Researcher: The surface this minibinder covers, on a regulatory protein from Pseudomonadaceae, combines helices and loops, with exposed aromatic rings among acidic side chains.

The target is: MKIETTQVADMVAIKQSVDSLFSIAAGRFPTYETVMHRAFCGSMRKAFPNQASEEGAYAFKYAKEHYGYLTDEEIAEEDARNFDEGICSHGLDFWTCPCGCFE

The starting binder is: SSMEELIERFREEVREIFRRYKEEGLAPLEELEHAELGKENASPAKVIEMIERQIANLRFIINSPAFENMPESERRSLRELLEKLEQLLEEIRQ

Predicted starting complex, target first:
């Protein structure tokens, strides 16, 4: 909060790094949102291993607000809820694609 | 018949995407490997919903700031894919 110009530049660089991680995931998995999203979340955890740091805290807040970042625990909770409703662990209808049809 | 043909084209594209993921060593989670789009079980309404979801995801990517970080060849490919899916959806709804 002191030296606000320097902190703004640091935040811009962090935003650009997160945007770059998302662009990589989107370039690899453009049509299946859940596959793309899980790849992005994994890349975030690799790029910012210290989530308690100022850099990490800001990066994950930005990722959550703009790209829907979820922790591994949140993903597991979402998968469990979705499975009870016939939705696969990737957030798609279990019977349609890419997960195919399970009875 | 033309509706059935368009749905089958979509299913073939989905199968190709799944095959590519497996080939690139980016194999989806175990659930994806066990799951296949069931031709007999997927209704036209479900296929339309899937195409709509893919279009929405592509639009989100293309309108995001992250899109500017992509190489031009990838940006062009994503725009062409979006146009193809939009055209396919239009044909299905006629």
């Amino acid at each position: 909060m002191k030296i606000e110009t320097t902190q703004v530049a640091d935040m811009v660089a962090i935003k650009q790094s997160v945007d770059s991680l998302f662009s990589i995931a989107a370039g690899r998995f453009p049509t299946y949102e859940t596959v793309m999203h899980r790849a992005f979340c994994g890349s975030m955890r690799k790029a910012f291993p210290n989530q308690a740091s100022e850099e990490g805290a800001y990066a994950f807040k930005y990722a959550k607000e703009h790209y829907g970042y979820l922790t591994d625990e949140e993903i597991a909770e979402e998968d469990a809820r979705n499975f009870d409703e016939g939705i696969c662990s990737h957030g798609l209808d279990f019977w349609t694609c890419p997960c195919g049809c399970f009875e | 018949s033309s509706m059935e043909e368009l749905i089958e084209r979509f299913r073939e594209e989905v199968r190709e995407i799944f095959r590519r993921y497996k080939e690139e060593g980016l194999a989806p989670l175990e659930e994806l490997e066990h799951a296949e789009l069931g031709k007999e079980n997927a209704s036209p309404a479900k296929v339309i919903e899937m195409i709509e979801r893919q279009i929405a995801n592509l639009r989100f990517i293309i309108n995001s700031p992250a899109f500017e970080n992509m190489p031009e060849s990838e940006r062009r490919s994503l725009r062409e894919l979006l146009e193809k899916l939009e055209q396919l959806l239009e044909e299905i709804r006629q």

Modeller: The structures are predictions, and every change in binding is computed from them rather than measured.

Researcher: After Tyr21→Phe and Ala66→Glu, does the starting binder bind more or less avidly?

Modeller: Far less avidly, the predictions suggest, with no reliable placement. Binder Tyr21 originally rests on target Phe29, and Ala66 on target Asp19, Phe22 and Ser23. Glutamate may crowd that spot and repel the aspartate, though the lost hydroxyl could also matter.

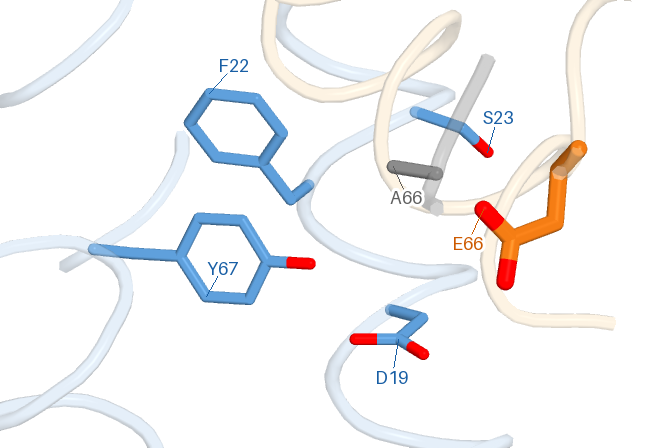
Ala66→Glu overlaid on the starting pose near target Asp19, Phe22 and Ser23, with the old side chain gray, the new orange and target residues blue. Each close-up shows one of several predicted models, with close polar atoms joined by dashes; the discussion ignores those that don't recur across predictions.

Researcher: Does the Ile17→Met, Leu81→Met mutant show enhanced affinity?

Modeller: Yes, predicted affinity is enhanced, and this becomes the working design. Binder residue 17 keeps target Tyr32 and adds Thr31, while residue 81 goes from grazing target Thr31 to lying against it and Pro30. Binder Phe18 also gains target Tyr32. Flexible methionines may follow this loop better than branched side chains, though neither earns separate credit.

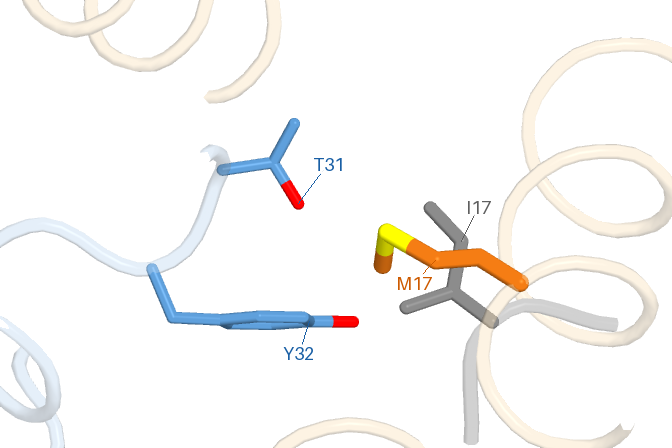
Ile17→Met in the new pose, beside target Thr31 and Tyr32.

Researcher: What affinity change is expected from adding Tyr21→Met and Asn57→Arg?

Modeller: A large decrease, leaving the binding mode uncertain. In the working design, Tyr21 meets target Arg28 and Pro30, while Asn57 hydrogen-bonds to that proline's backbone. Arginine is probably too long to reproduce the bond, and methionine lacks tyrosine's flat ring.

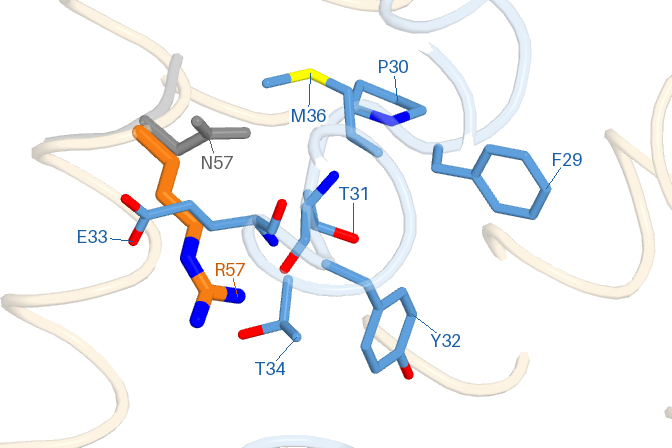
Asn57→Arg overlaid on the earlier pose near target Pro30, Glu33 and Met36.

Researcher: Does His34→Leu with Met70→Ser improve binding, or is it a liability?

Modeller: It's a severe predicted liability, and no dependable pose emerges. Beforehand, binder His34 touches target Cys99, and Met70 touches target Ser23. Serine may be too short to keep that packing, while leucine gives up histidine's polarity.

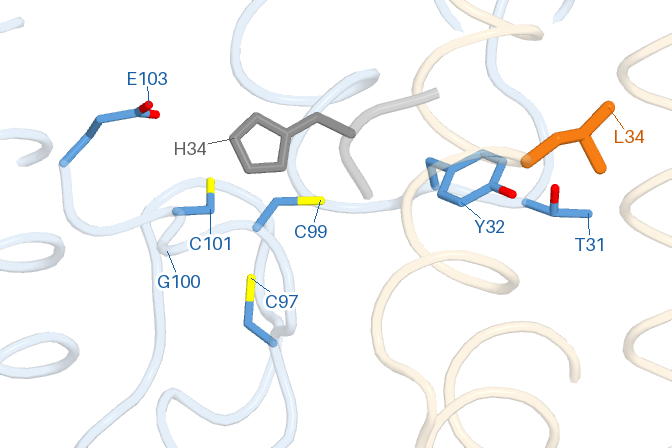
His34→Leu overlaid on the earlier pose near target Cys97, Cys99 and Cys101.

Researcher: After Leu37→Phe and Arg53→Thr, is binding more or less avid?

Modeller: Much less avid, as modelled. Binder Leu37 only brushes target Pro98, but Arg53 hydrogen-bonds to the backbone of target Gly91. Threonine probably cannot span that gap, although the mutant's placement is too uncertain to tell.

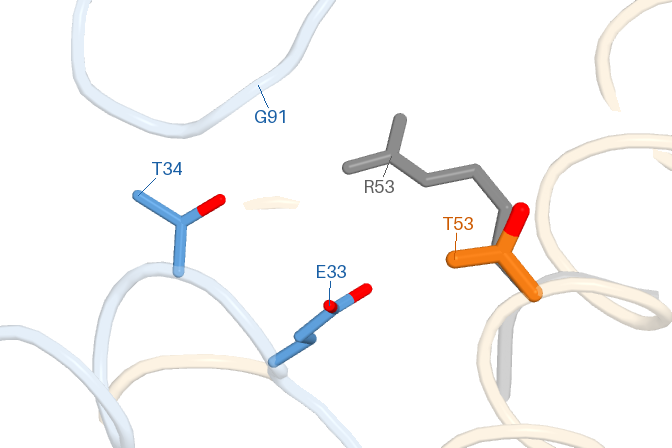
Arg53→Thr overlaid on the earlier pose near target Glu33, Thr34 and Gly91.

Researcher: Do Gln54→Tyr and Pro65→Phe enhance affinity over the working design?

Modeller: No, computed affinity is greatly diminished, with no convincing arrangement. Binder Gln54 sits against target Thr31, and Pro65 against target Tyr67. Large rings may not fit where these smaller residues already make contact.

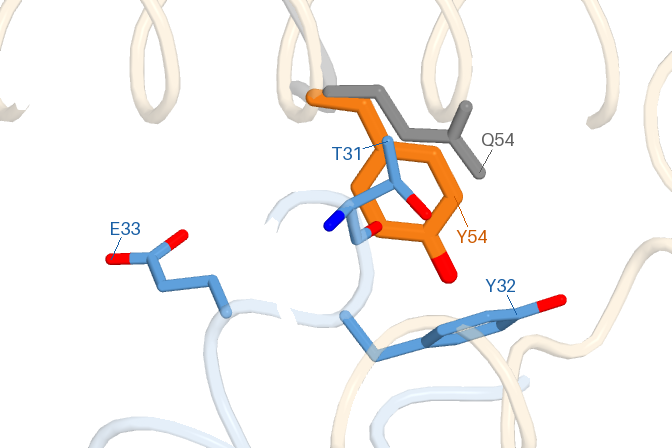
Gln54→Tyr overlaid on the earlier pose near target Thr31, Tyr32 and Glu33.

Researcher: What change is expected for Glu31→His with Asn57→Lys?

Modeller: A large decrease in predicted affinity, without a trustworthy pose. Binder Glu31 only skims target His90, whereas Asn57 lies against target Glu33 and Met36 and makes its backbone bond. A long cation at 57 may fit poorly despite the nearby acid, though neither lysine nor arginine appears alone.

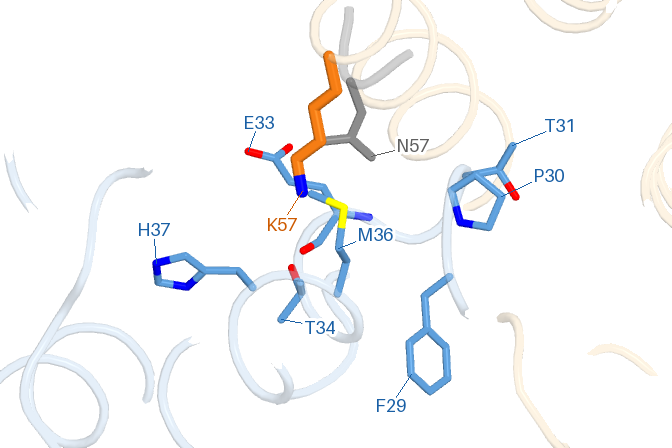
Asn57→Lys overlaid on the earlier pose near target Pro30, Glu33 and Met36.

Researcher: Is Lys39→Phe with Ala42→Ser an improvement or a liability?

Modeller: It greatly improves predicted binding, and both mutations join the methionines in the working design. Binder residue 39, in helix 2, has no stable target contact before or after, and loop residue 42 loses target Thr96. The binder shifts, so its Tyr21 gains target Val35 and its Glu31 forms a salt bridge with target Arg38, while its Lys46 leaves target Asp93. The benefit may be indirect, since the mutated residues' own contacts don't explain it.

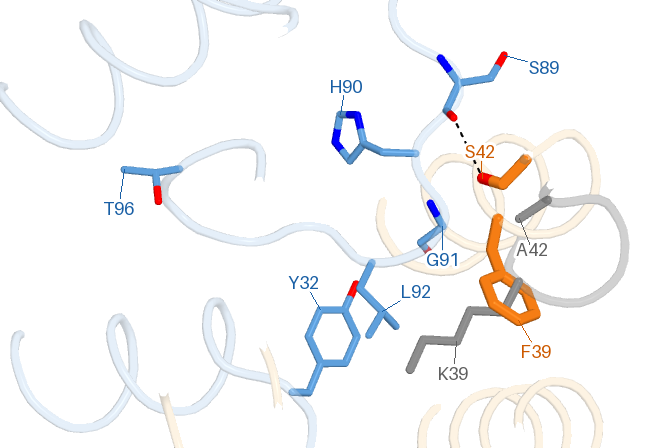
Lys39→Phe and Ala42→Ser, shown with target His90, Leu92 and Thr96.

Researcher: After Asn41→Tyr and Met50→Tyr, does that design bind more or less avidly?

Modeller: Far less avidly, by prediction. Binder residue 41 makes no lasting contact either way, while residue 50, in helix 3, trades target Phe94 for Leu92. The binder moves, and its Tyr21 loses target Phe29 and Val35. A rigid ring at 50 may displace packing that methionine accommodates.

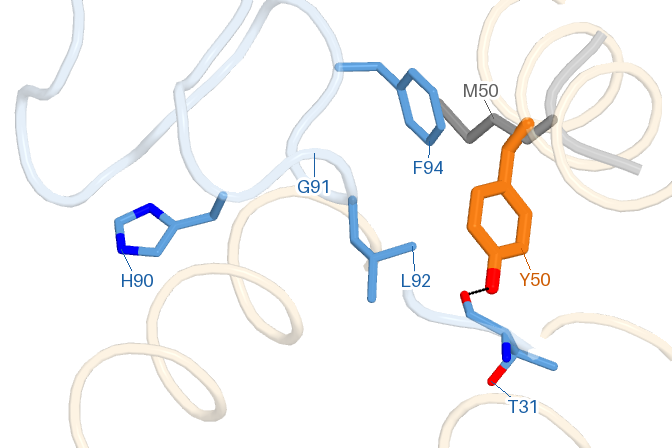
Met50→Tyr, shown with target Leu92 and Phe94.

Researcher: Does the Glu12→Lys, Met17→Leu mutant show enhanced affinity?

Modeller: No, modelled affinity is sharply diminished. Binder Leu17 keeps target Tyr32 but loses methionine's contact with Thr31, and the shifted pose lacks the bridge to target Arg38. Leucine's shorter reach may contribute, as may the charge reversal at binder position 12, although neither residue there steadily touches the target.

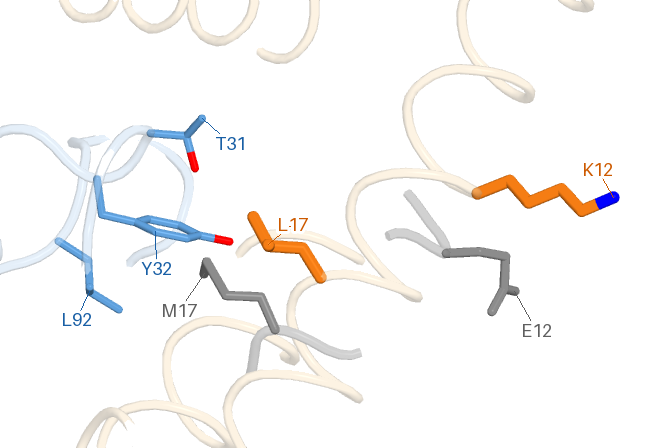
Met17→Leu and Glu12→Lys, shown with target Thr31, Tyr32 and Leu92.

Researcher: What is the expected affinity change for Ala27→Arg with Asn69→Lys?

Modeller: A large decrease, although both original residues make only glancing contact. Binder Arg27 now hydrogen-bonds to the backbone of target Gly27, and Lys69 meets target Gln16 and Asp19. However, the binder shifts, separating its Met17 from target Thr31, its Tyr21 from target Tyr32 and its Glu31 from target Arg38. Those losses seem to outweigh the local gains.

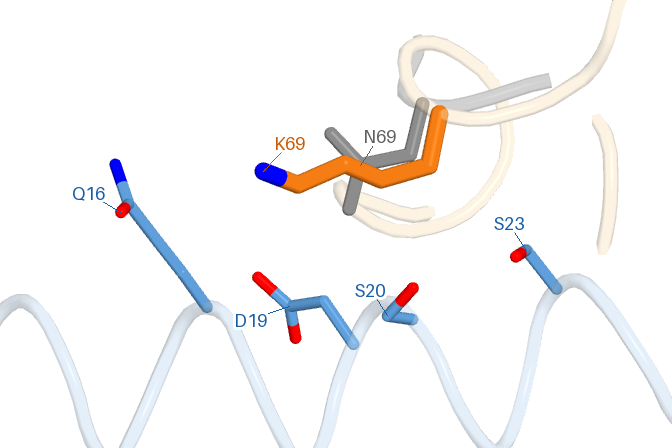
Asn69→Lys, shown with target Gln16, Asp19, Ser20 and Ser23.

Researcher: Does Met17→Leu with Gly38→Trp help binding, or is it a liability?

Modeller: It's a predicted liability. In binder helix 2, Trp38 reaches target Phe94 and Gly100, where glycine has no regular partner. But Leu17 loses target Tyr32 and only grazes Thr31 as the pose changes. The added ring apparently fails to compensate.

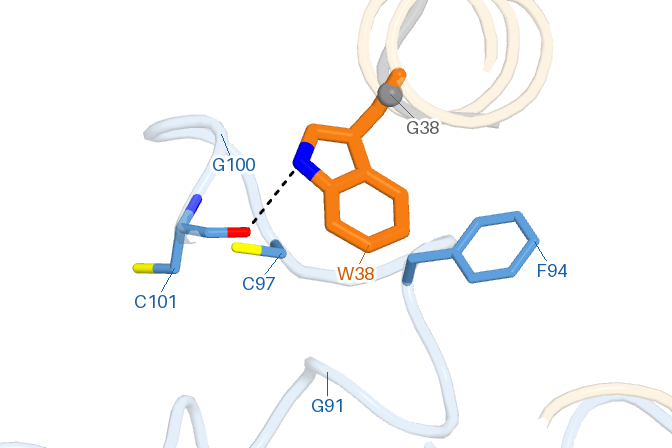
Gly38→Trp in the new pose, near target Phe94 and Gly100.

Researcher: With Arg20→Gln and Glu31→Gln, is binding more or less avid?

Modeller: Much less avid, the computation suggests. Binder residue 20 loses a faint contact with target Arg28. Residue 31 exchanges its salt bridge to target Arg38 for a light touch on Leu92, and the binder shifts. Glutamine is about glutamate's size but neutral, which points to charge, though the pairing prevents certainty.

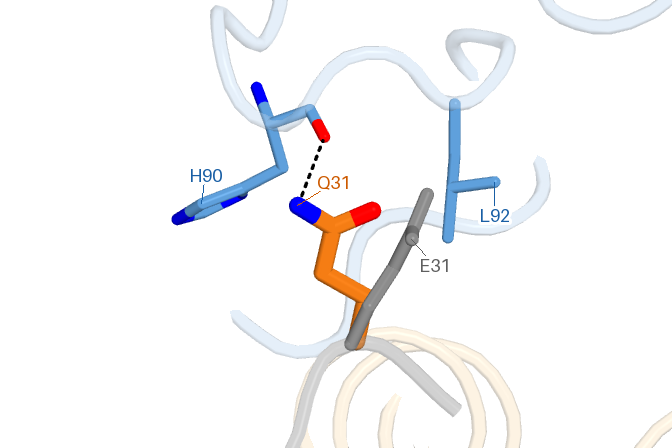
Glu31→Gln in the new pose, near target His90 and Leu92.

Researcher: Is affinity enhanced by Met17→Ile with Gly38→Tyr?

Modeller: No, predicted affinity is diminished. Binder Tyr38 gains target Gly100, but Ile17 holds only target Thr31, losing Tyr32. Across these mutants, only methionine at 17 engages both of those loop residues, plausibly because it is longer and unbranched.

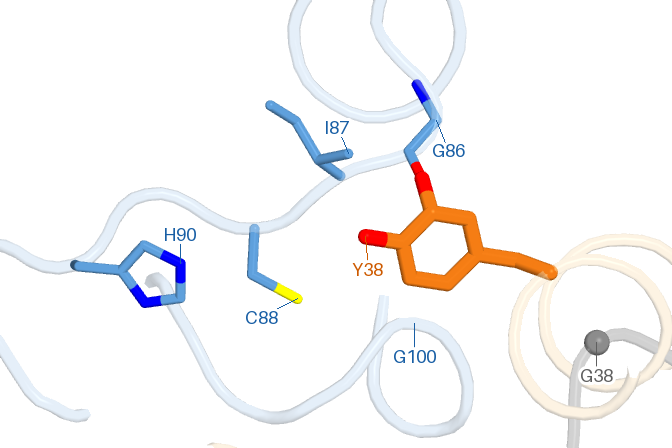
Gly38→Tyr, shown with target Cys88, His90 and Gly100.

Researcher: How is affinity expected to change with Gln54→Lys and Met70→Tyr?

Modeller: It is expected to fall steeply, and the binder cannot be placed reliably. Binder Gln54 hydrogen-bonds to the backbone of target Thr31, and Met70 lies over target Ser23 and Ala26. Lysine cannot copy an amide's bonding geometry, and tyrosine may be too bulky against that target helix.

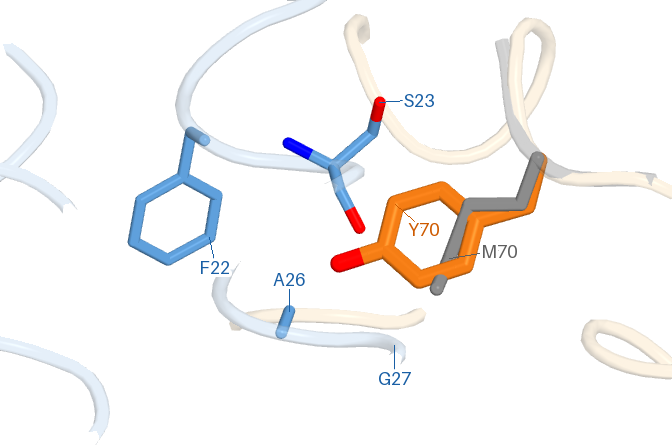
Met70→Tyr overlaid on the earlier pose near target Ser23 and Ala26.

Researcher: Are Ala35→Ser and Phe60→Pro together a help or a liability?

Modeller: A major liability in the predictions, with no settled pose. Binder Ala35 scarcely reaches target Tyr32 and Asp93, whereas Phe60 nestles against target Phe22 and Tyr67. Proline removes that aromatic partner and probably distorts binder helix 3.

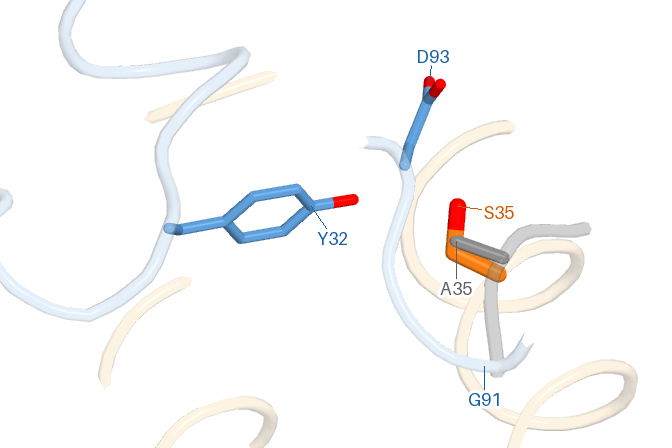
Ala35→Ser overlaid on the earlier pose near target Tyr32, Gly91 and Asp93.

Researcher: After Phe18→Leu and Lys46→Asp, does the binder hold on more or less avidly?

Modeller: Far less avidly, as computed, and its position is unresolved. In the working design, Phe18 contacts target Tyr32, and Lys46 contacts target His90. Leucine forfeits packing between rings, while the short, negative aspartate may miss the histidine or repel target Asp93.

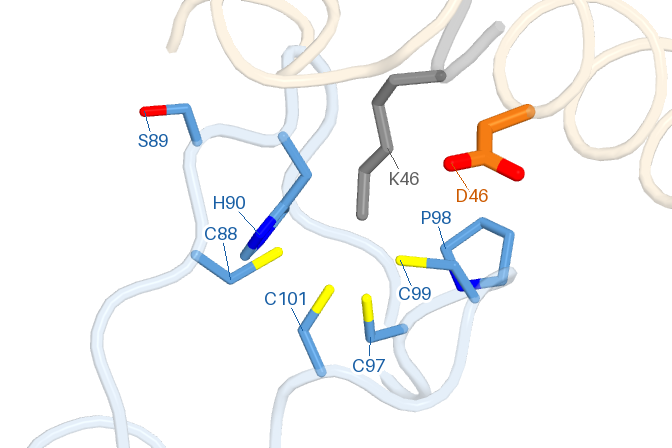
Lys46→Asp overlaid on the earlier pose near target Cys88, Ser89 and His90.

Researcher: Does Leu26→Phe with Leu58→Arg give enhanced affinity?

Modeller: No, expected affinity is greatly diminished. Binder Phe26 keeps target Phe29 and adds Val35. Arg58 turns leucine's marginal contact with target Pro30 into packing and hydrogen-bonds to Thr31. Yet the binder shifts, losing its Glu31 salt bridge and its Gln54 hydrogen bond. The larger side chains may push those partners out of alignment.

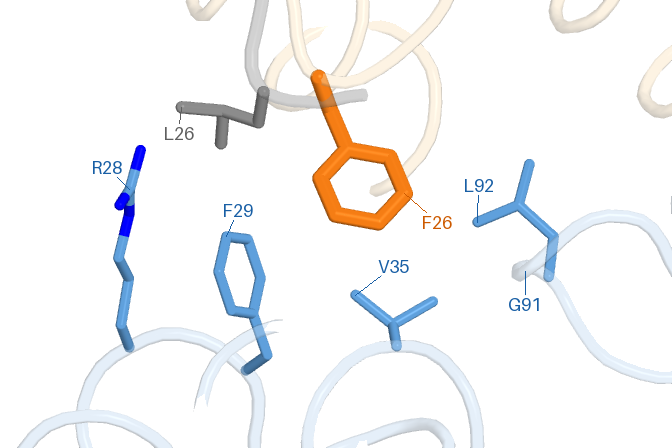
Leu26→Phe, shown with target Arg28, Phe29 and Val35.

Researcher: Which design ranks highest overall?

Modeller: The one carrying Ile17→Met, Leu81→Met, Lys39→Phe and Ala42→Ser, with far better predicted binding than the start and a confidently modelled interface.

Its sequence is: SSMEELIERFREEVREMFRRYKEEGLAPLEELEHAELGFENSSPAKVIEMIERQIANLRFIINSPAFENMPESERRSLREMLEKLEQLLEEIRQ

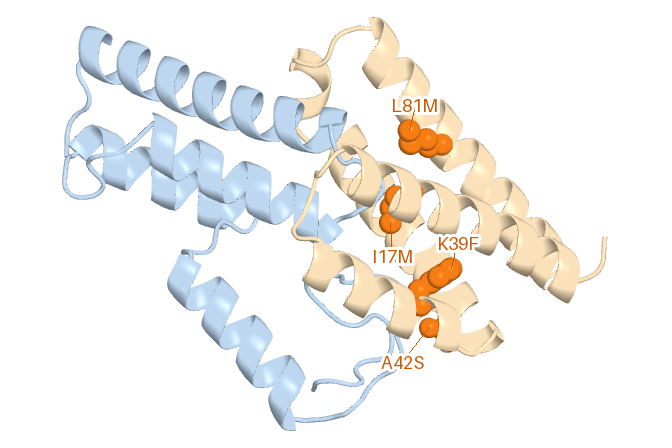
The final complex, with the target pale blue, the binder pale orange and side chains that differ from the start as orange spheres.

Researcher: What does this target want from a binder?

Modeller: The predictions favor flexible and aromatic packing around the target loop from Phe29 to Tyr32, supplied by binder Met17, Met81, Phe18 and Tyr21, with leucines at 26, 32 and 78. On the target helix bearing Phe22, Ser23 and Ala26, they favor hydrophobic binder Phe60, Ile61 and Met70 beside a small Ala66. Binder Lys46 and Met50 cover target His90 and Phe94.

The favored polar pattern is an acid at binder 31 facing target Arg38, an arginine at 53 facing target Glu33, and neutral amides at 54 and 57. Binder Phe39 and Ser42 are favored as a pair, despite making no steady contact.

Because the mutations come in pairs, individual preferences remain inferences. Still, the predictions argue against branched residues at binder 17, long cations at 57, acids at 46 or 66, proline at 60, and added bulk that gains a local contact while dislodging the rest of the interface.